# Designing a nanobody against Mini-ribonuclease 3

Mini-ribonuclease 3 is a small bacterial enzyme involved in the maturation of ribosomal RNA. The site considered here is mostly helical, with aromatic and aliphatic side chains lying among glutamates, asparagines and lysines.

Target sequence: MDNQQDNHIKLLNPLTLAYMGDAVLDQYVRTYIVLKLKSKPNKLHQMSKKYVSAKSQAQTLEYLMEQEWFTDEEMDILKRGRNAKSHTKAKNTDVQTYRKSSAIEAVIGFLYLEKREERLEALLNKIITIVNER

Starting nanobody: EVQLQASGGGLVQPGGSLRLSCAASGINLNYLLVSWYRQAPGKQREVVATIMNEDVITYQDSVEGRFTISRDMAKNTVYLQMNSLKPEDTAVYFCNAQRVVNLGNGYWGQGTQVTVSS

Modelled complex:
Amino acid sequence: MDNQQDNHIKLLNPLTLAYMGDAVLDQYVRTYIVLKLKSKPNKLHQMSKKYVSAKSQAQTLEYLMEQEWFTDEEMDILKRGRNAKSHTKAKNTDVQTYRKSSAIEAVIGFLYLEKREERLEALLNKIITIVNER
Amino acid sequence: EVQLQASGGGLVQPGGSLRLSCAASGINLNYLLVSWYRQAPGKQREVVATIMNEDVITYQDSVEGRFTISRDMAKNTVYLQMNSLKPEDTAVYFCNAQRVVNLGNGYWGQGTQVTVSS
């Protein structure tokens, strides 16, 4: 019984946190789109891309950082996510977009696994609002 | 503890208006999927209106154009404005709040009675 305190969510690999955050964001966005479109299935894929594409996520991250919206704790997760070792030799703009999208997903995954329900819902709602106003 | 309190019911004549309130403590309604339901005597509970975000609002066909769901973020409260009330709107009205991320039965408020009669 010596491993109960080894599972600190904040210490998880940022790409592992992003793996979870991708699913959480996708589920939230699909719920929003289904309710908004009221069963118009031929538009679901197009609408989803507006919110969950790497480009959209990167733009959302930049906007939220300019607004200083993230807590210090969330900023630590973002910085680790943008500095993930798998991207240290990137030489093109698509890699920068991927890093940013992964970083915001890492925050989402962190909040989900930590069961920070109200903060998580605030972030997800803010993402929807930002994309809708773009 | 999460608590939802529905209020604002009463007796009103046909054509009248009422505003129902669903106030919450222990949970922030502003980011949740919030619905008004009603249950008439001997009938199954049915959804009347739902709000998620300011731009995702749905109504049951029989109330659209007469009822308006809205929220006051500062008061952590969701409203149902009911206009042009008809006898068939007579029911106990309930509010329900669900987390979008982990959908389930959610949280229910106690009901408030609405009676439309002359």

All structures and binding effects described here are predicted by computation, and none is measured in a laboratory. Residues are numbered sequentially along each chain, without an antibody numbering scheme.

The starting nanobody uses all three of its binding loops. In CDR1, N28 and Y31 face the target helix that carries E118 and N125. In CDR2, M52, D55 and V56 gather around target Y32. In CDR3, R99 pairs with target glutamates, while V100 and V101 rest on less polar surface.

Each round makes one or more replacements in the template, meaning the best design so far. Replaced residues always belong to the nanobody.

## Round 1: V100→L

What does V100→L, a slightly longer side chain in CDR3, do? Predicted binding is weaker, so valine stays.

Valine lies against target Y28 and T31, and its backbone hydrogen-bonds to Q27. Leucine keeps Y28 and Q27 but loses T31, while binder D55 loses contacts with target Y32 and N132. Valine branches right next to the backbone, a compact shape that may fit this spot better.

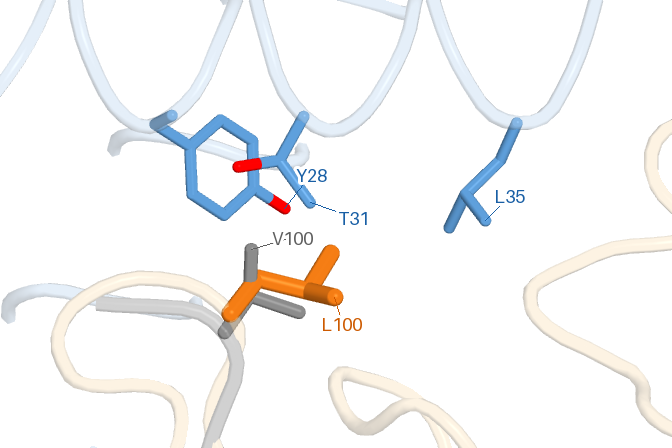
Close-up of V100→L, with the old side chain in gray, the new one in orange and target Y28, T31 and L35 in blue. Here and below, any dashes link polar atoms that lie close in one sampled model; the text goes by what most predictions agree on, which may be fewer bonds.

## Round 2: L103→M

Does the more flexible side chain of L103→M matter? Predicted binding is about the same, and the template keeps leucine.

This CDR3 leucine only grazes target Q27, and methionine only grazes T31. Neither seems to contribute much.

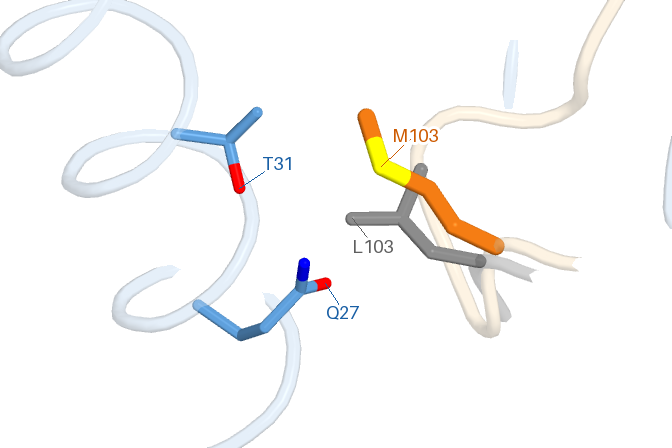
L103→M beside target Q27 and T31.

## Round 3: L33→H, V56→Y and L103→V

How do L33→H, V56→Y and L103→V, one in each loop, fare together? The variant is predicted to bind far more weakly and is dropped.

In the template, V56 nestles against target Y32, L35 and K36, whereas L33 and L103 hardly reach the target. The variant cannot be placed reliably. Tyrosine may be too bulky for position 56, but the other replacements could also be responsible.

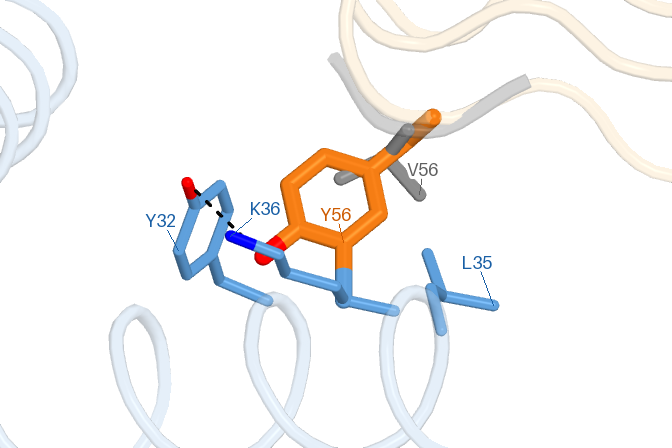
V56→Y with target Y32, L35 and K36.

## Round 4: V100→S

What happens when V100→S makes this CDR3 residue small and polar? The change is computed to be strongly unfavorable, and valine remains.

No dependable model of the complex emerges. Serine has little carbon surface to lay against target Y28 and T31. Taken with the leucine result, this suggests that both nonpolar character and shape matter here.

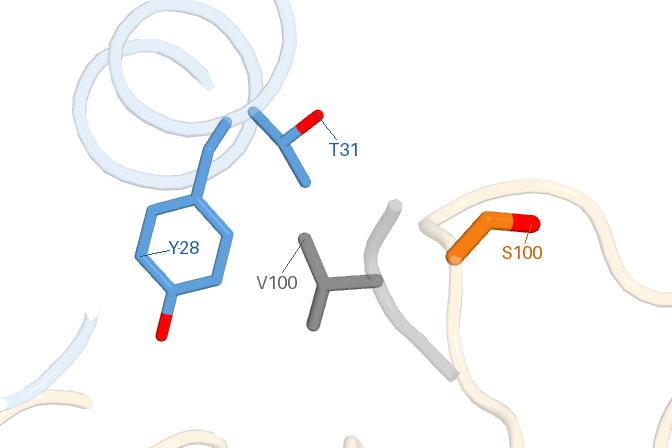
V100→S laid onto the template's pose, with target Y28 and T31.

## Round 5: M52→T

What follows from shortening a CDR2 side chain with M52→T? The result is expected to be a much weaker binder, so methionine is retained.

Methionine's long, sulfur-containing chain suits the rings of target Y28 and Y32. The threonine variant has no trustworthy bound position, plausibly because a short, polar side chain cannot cover those rings.

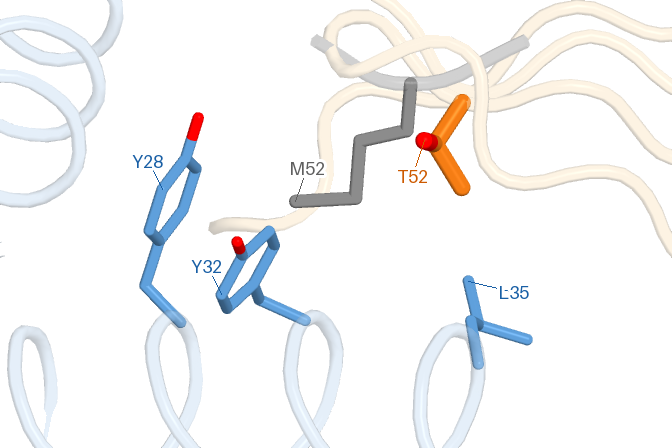
M52→T near target Y28, Y32 and L35.

## Round 6: N28→Y, Y31→F and T58→Y

How does the interface respond to N28→Y and Y31→F in CDR1 with T58→Y in CDR2? This design is predicted to bind worse, and the template stands.

Tyrosine at binder position 28 gives up asparagine's hydrogen bond to target E118. F31 preserves the contacts with target E121, A122 and N125, and position 58 stays peripheral. Binder I57 gains target L35, but V56 loses both L35 and Y32. No single replacement can be blamed.

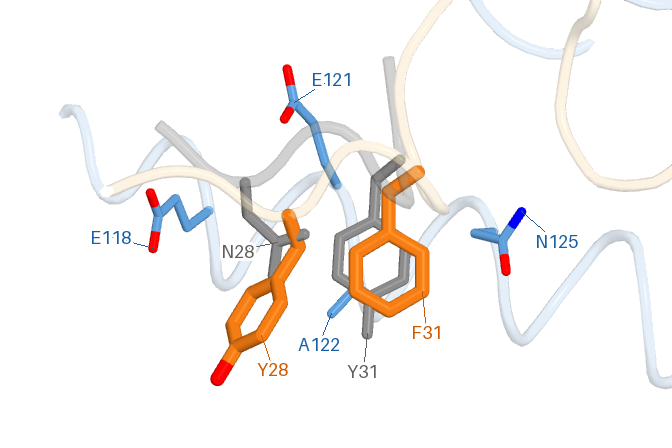
Y31→F and N28→Y with target E118, E121, A122 and N125.

## Round 7: N53→V, I57→T and G106→Q

What about N53→V and I57→T in CDR2, joined by G106→Q in CDR3? Predicted binding is stronger, and all three enter the template.

N53 only skims target Y32, N125 and I128, whereas valine settles against them, as suits a nonpolar group beside a ring and an isoleucine. T57 makes a backbone hydrogen bond to target K38, and position 106 has no lasting contact before or after.

Elsewhere, binder M52 extends to target T31 and L35, and binder N30 gains a backbone hydrogen bond to N125, although binder N28 lets go of E118. The valine is a plausible contributor, but the gain belongs to the set.

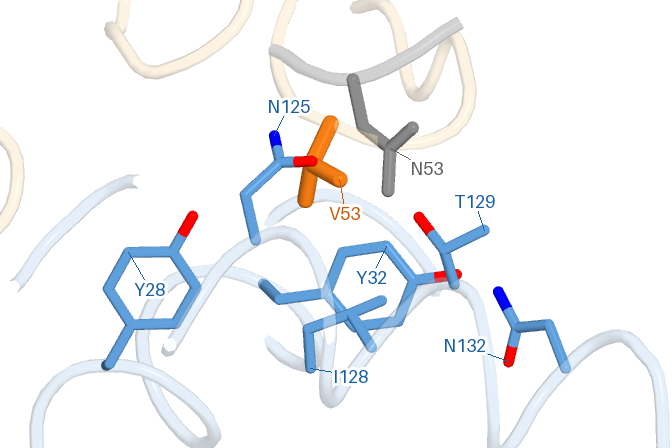
N53→V among target residues including Y32, N125 and I128.

## Round 8: Y31→S and V101→D

What do the polar replacements Y31→S and V101→D bring? Predicted binding is far weaker, and neither is kept.

In the template, binder Y31 spans target E118, E121, A122 and N125, while V101 sits against V24, Y112 and L120. The variant's placement is uncertain. Serine removes a broad ring, and aspartate brings charge to a hydrophobic patch, so either could be costly.

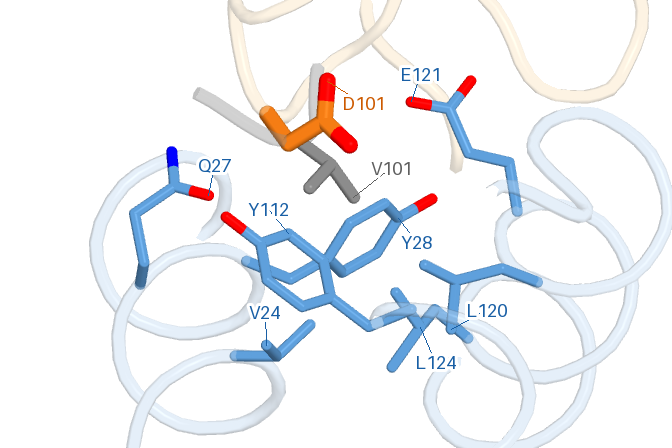
V101→D laid onto the template's pose, with target residues including V24, Y112 and L120.

## Round 9: N28→L and L32→W

How does CDR1 take the added hydrophobic bulk of N28→L and L32→W? The pair is computed to be unfavorable and is discarded.

Binder N28 and L32 brush target E118 and E121, respectively, and their successors hold no steady contact. A salt bridge appears between binder E64 and target K38, so the contacts do not clearly explain the decline.

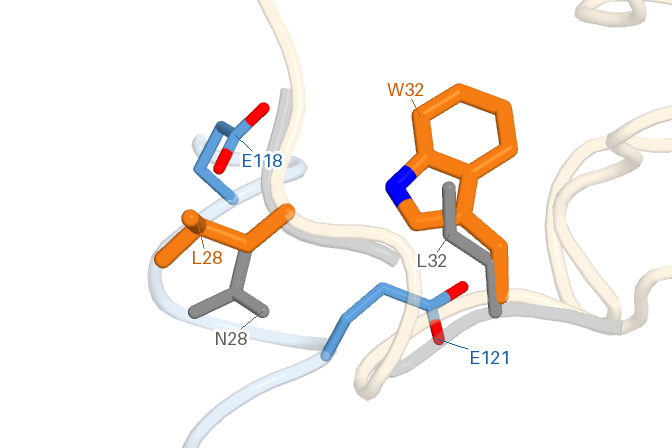
N28→L and L32→W with target E118 and E121.

## Round 10: Y31→F, V53→L and V100→L

What do the conservative replacements Y31→F, V53→L and V100→L add up to? The design is predicted to bind much worse, leaving the template unchanged.

F31 loses target E118 and E121, while L53 keeps valine's partners. L100 loses target T31 and the backbone hydrogen bonds to Q27 and E121, and binder M52 slips off target Y28 and T31. Chemically similar side chains can apparently unsettle several loops at once.

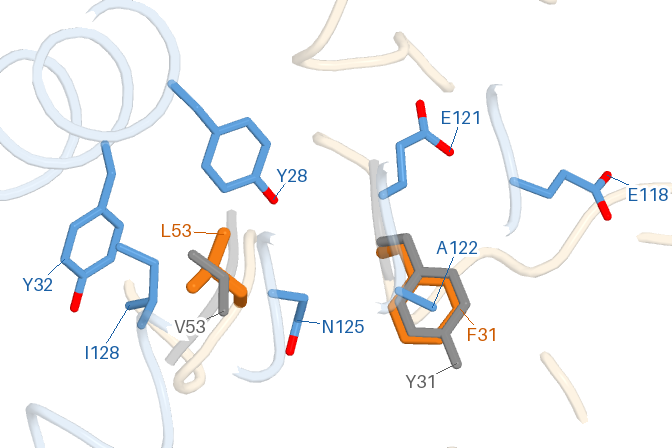
Y31→F and V53→L with target residues including Y32, E118, E121 and N125.

## Round 11: V56→F, T57→M and V101→F

What is the effect of enlarging side chains through V56→F, T57→M and V101→F? This variant is expected to be a far weaker binder and is set aside.

The template's valines already sit against the target, V56 by L35 and V101 by L120, and the T57 backbone bonds to K38. No reliable arrangement is found for the variant, so crowding by the phenyl rings is only an inference.

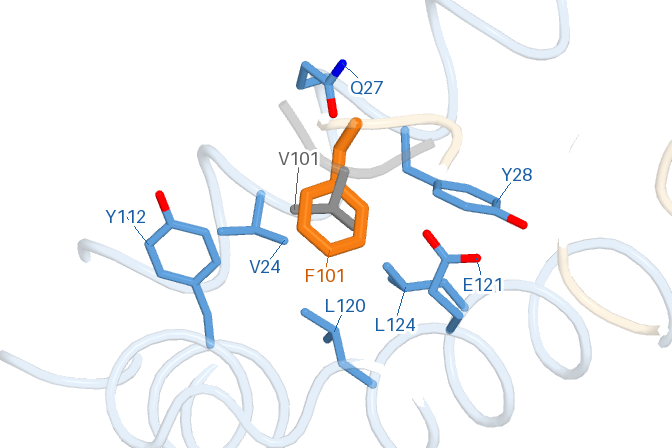
V101→F among target residues including V24, Y112 and L120.

## Round 12: Y31→L and R99→F

What comes of Y31→L in CDR1 with R99→F in CDR3? The design is predicted to bind more tightly and becomes the template.

L31 keeps target A122 and N125 but releases E118 and E121. F99 gives up arginine's salt bridges to target E117 and E121 and lies against E117, E118 and E121. Binder N102 also gains a hydrogen bond to E117.

Glutamate has a nonpolar stem that a ring can cover, and exposed salt bridges must compete with water. That may explain the result, though neither replacement is tested alone.

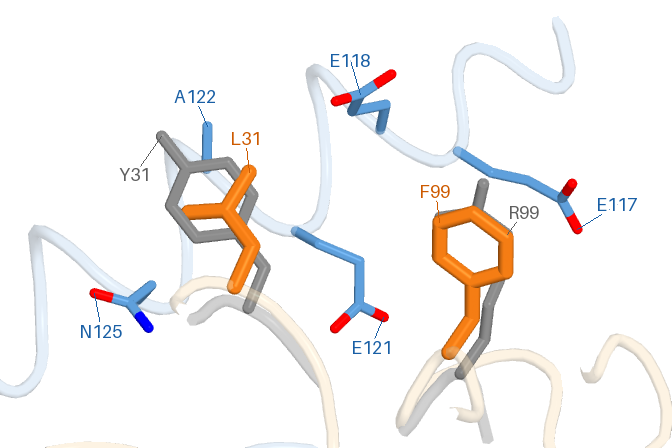
Y31→L and R99→F with target E117, E118, E121, A122 and N125.

## Round 13: L31→Q, V53→P and F99→L

Where do L31→Q, V53→P and F99→L lead? Together they are computed to be highly unfavorable, and none is carried forward.

The complex cannot be modelled with confidence. Glutamine puts a polar group by target A122, proline constrains the loop facing Y32 and I128, and leucine removes the ring covering the glutamates. Any of these might contribute.

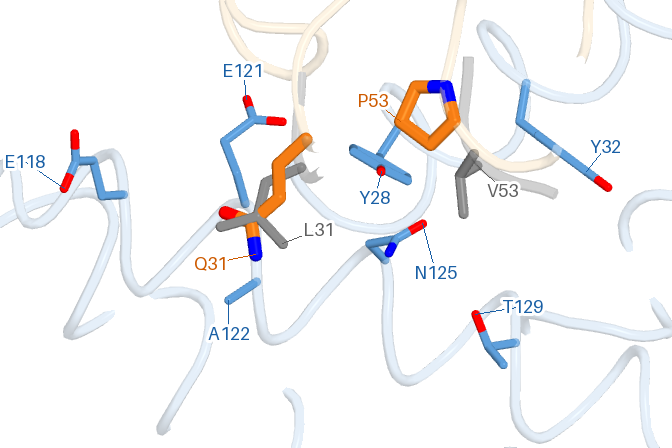
L31→Q and V53→P with target residues including Y32, A122 and N125.

## Round 14: G104→N

Does G104→N in CDR3 make a difference? The variant is predicted to bind better, so N104 joins the template.

Neither residue makes a steady contact with the target. However, binder L32 now rests on target E121, and V101 and N102 on E117, while V101 leaves target Y28. Asparagine allows fewer backbone shapes than glycine, so it may act indirectly by shaping the loop.

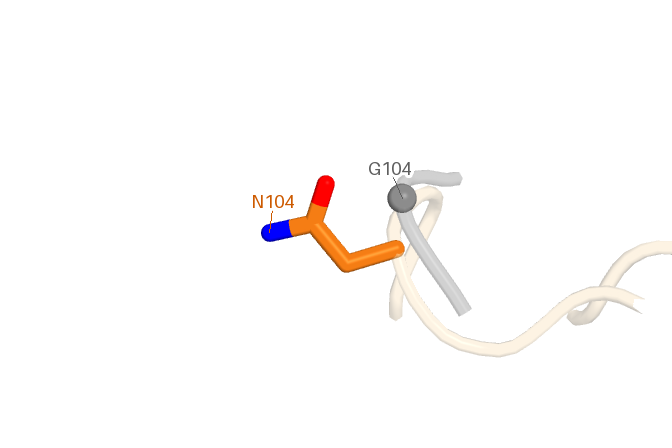
G104→N, with no target residue close enough to draw.

## Round 15: T57→R

What does a positive charge in CDR2, from T57→R, do? Predicted binding is essentially unchanged, and threonine stays.

The backbone hydrogen bond to target K38 gives way to glancing contact with L35 and K38. That bond may therefore be worth little on its own.

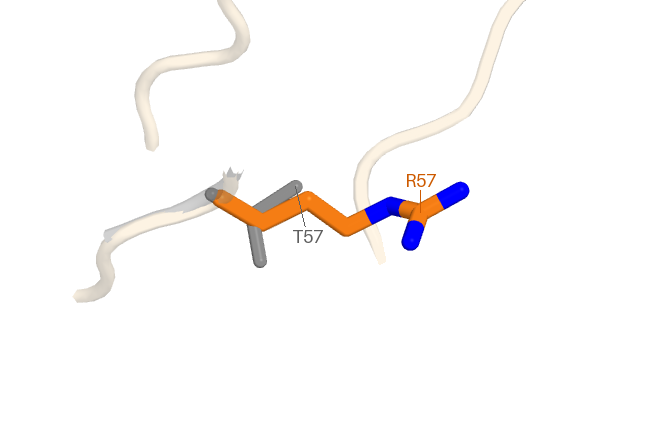
T57→R, with no target residue near enough to show.

## Round 16: V100→Y

How does an aromatic ring, introduced by V100→Y, compare with valine? The design is predicted to bind more weakly, so the template keeps V100.

Tyrosine retains the backbone hydrogen bonds to target Q27 and E121, still meets Y28 and adds packing against E121. Like leucine, though, it loses T31. Binder M52 also loses target Y28 and T31, and new contacts elsewhere apparently fail to compensate.

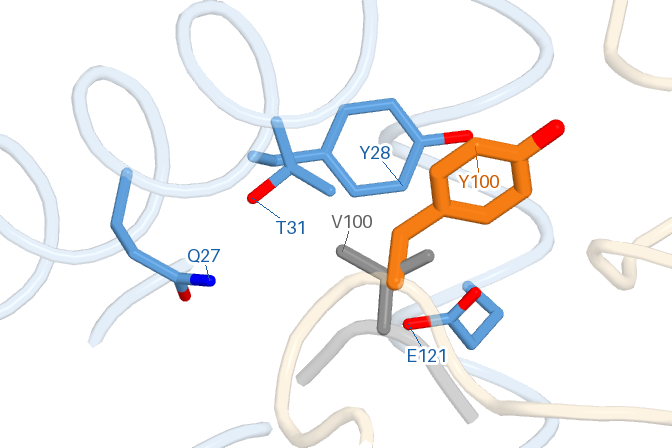
V100→Y with target Q27, Y28, T31 and E121.

## Round 17: M52→V and E54→V

What if CDR2 takes valines through M52→V and E54→V? Predicted binding is weaker, and both are rejected.

Methionine reaches target Y28, T31, Y32 and L35, but valine reaches only L35. E54 lies against target Y32 and hydrogen-bonds to T129 and N132, bonds that a valine side chain cannot form. Lost reach and lost polar pairing may both matter.

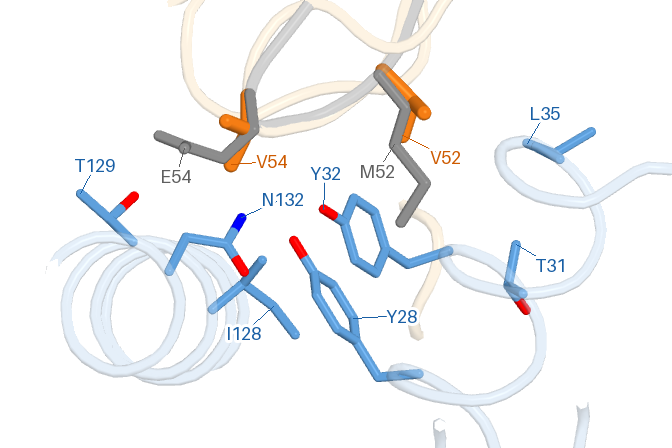
E54→V and M52→V with target residues including Y32, L35, T129 and N132.

## Round 18: L32→I and V53→M

How do L32→I in CDR1 and V53→M in CDR2 perform? The variant is expected to be a weaker binder and is not adopted.

I32 still meets target E121, and M53 adds target Y28 to valine's partners. However, binder N30 loses its backbone hydrogen bond to target N125, and E54 its packing against T129. The longer methionine may displace its neighbors, though its effect is not isolated.

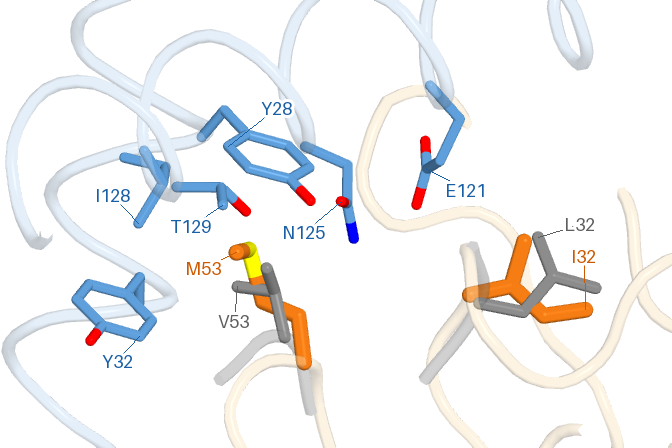
V53→M and L32→I with target residues including Y28, E121, N125 and T129.

## The final design

The best design is the template from round 14, carrying Y31→L, N53→V, I57→T, R99→F, G104→N and G106→Q. It is predicted to bind far more tightly than the starting nanobody, and its interface is modelled with confidence.

Final sequence: EVQLQASGGGLVQPGGSLRLSCAASGINLNLLLVSWYRQAPGKQREVVATIMVEDVTTYQDSVEGRFTISRDMAKNTVYLQMNSLKPEDTAVYFCNAQFVVNLNNQYWGQGTQVTVSS

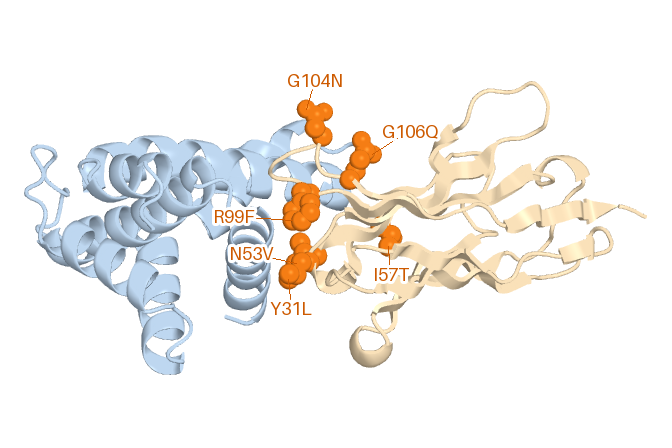
The whole final complex, with the target in pale blue, the nanobody in pale orange and side chains that differ from the start as orange spheres.

## What this target wants from a binder

The predictions favor closely fitted nonpolar side chains over target Y28, T31, Y32 and L35. Single replacements give the clearest evidence: binder position 100 prefers compact valine to leucine, serine or tyrosine, and position 52 prefers long methionine to threonine. Combined replacements suggest, less firmly, valines at 53, 56 and 101.

Along the target stretch from E117 to N132, the predictions favor binder L31 paired with an aromatic F99. Hydrogen bonds complete the interface, from binder E54 to target T129 and N132, from binder N102 and N105 to E117, and through the backbone at binder positions 30, 100 and 101. Asparagine is favored over glycine at 104 despite making no steady contact, while 57 and 103 each tolerate the single replacement tried there.

The predictions argue against putting polar or charged side chains at the nonpolar contact positions, shortening M52 or enlarging the interface valines. A larger side chain can gain a contact of its own while its neighbors lose theirs, so each replacement is best judged across the whole interface.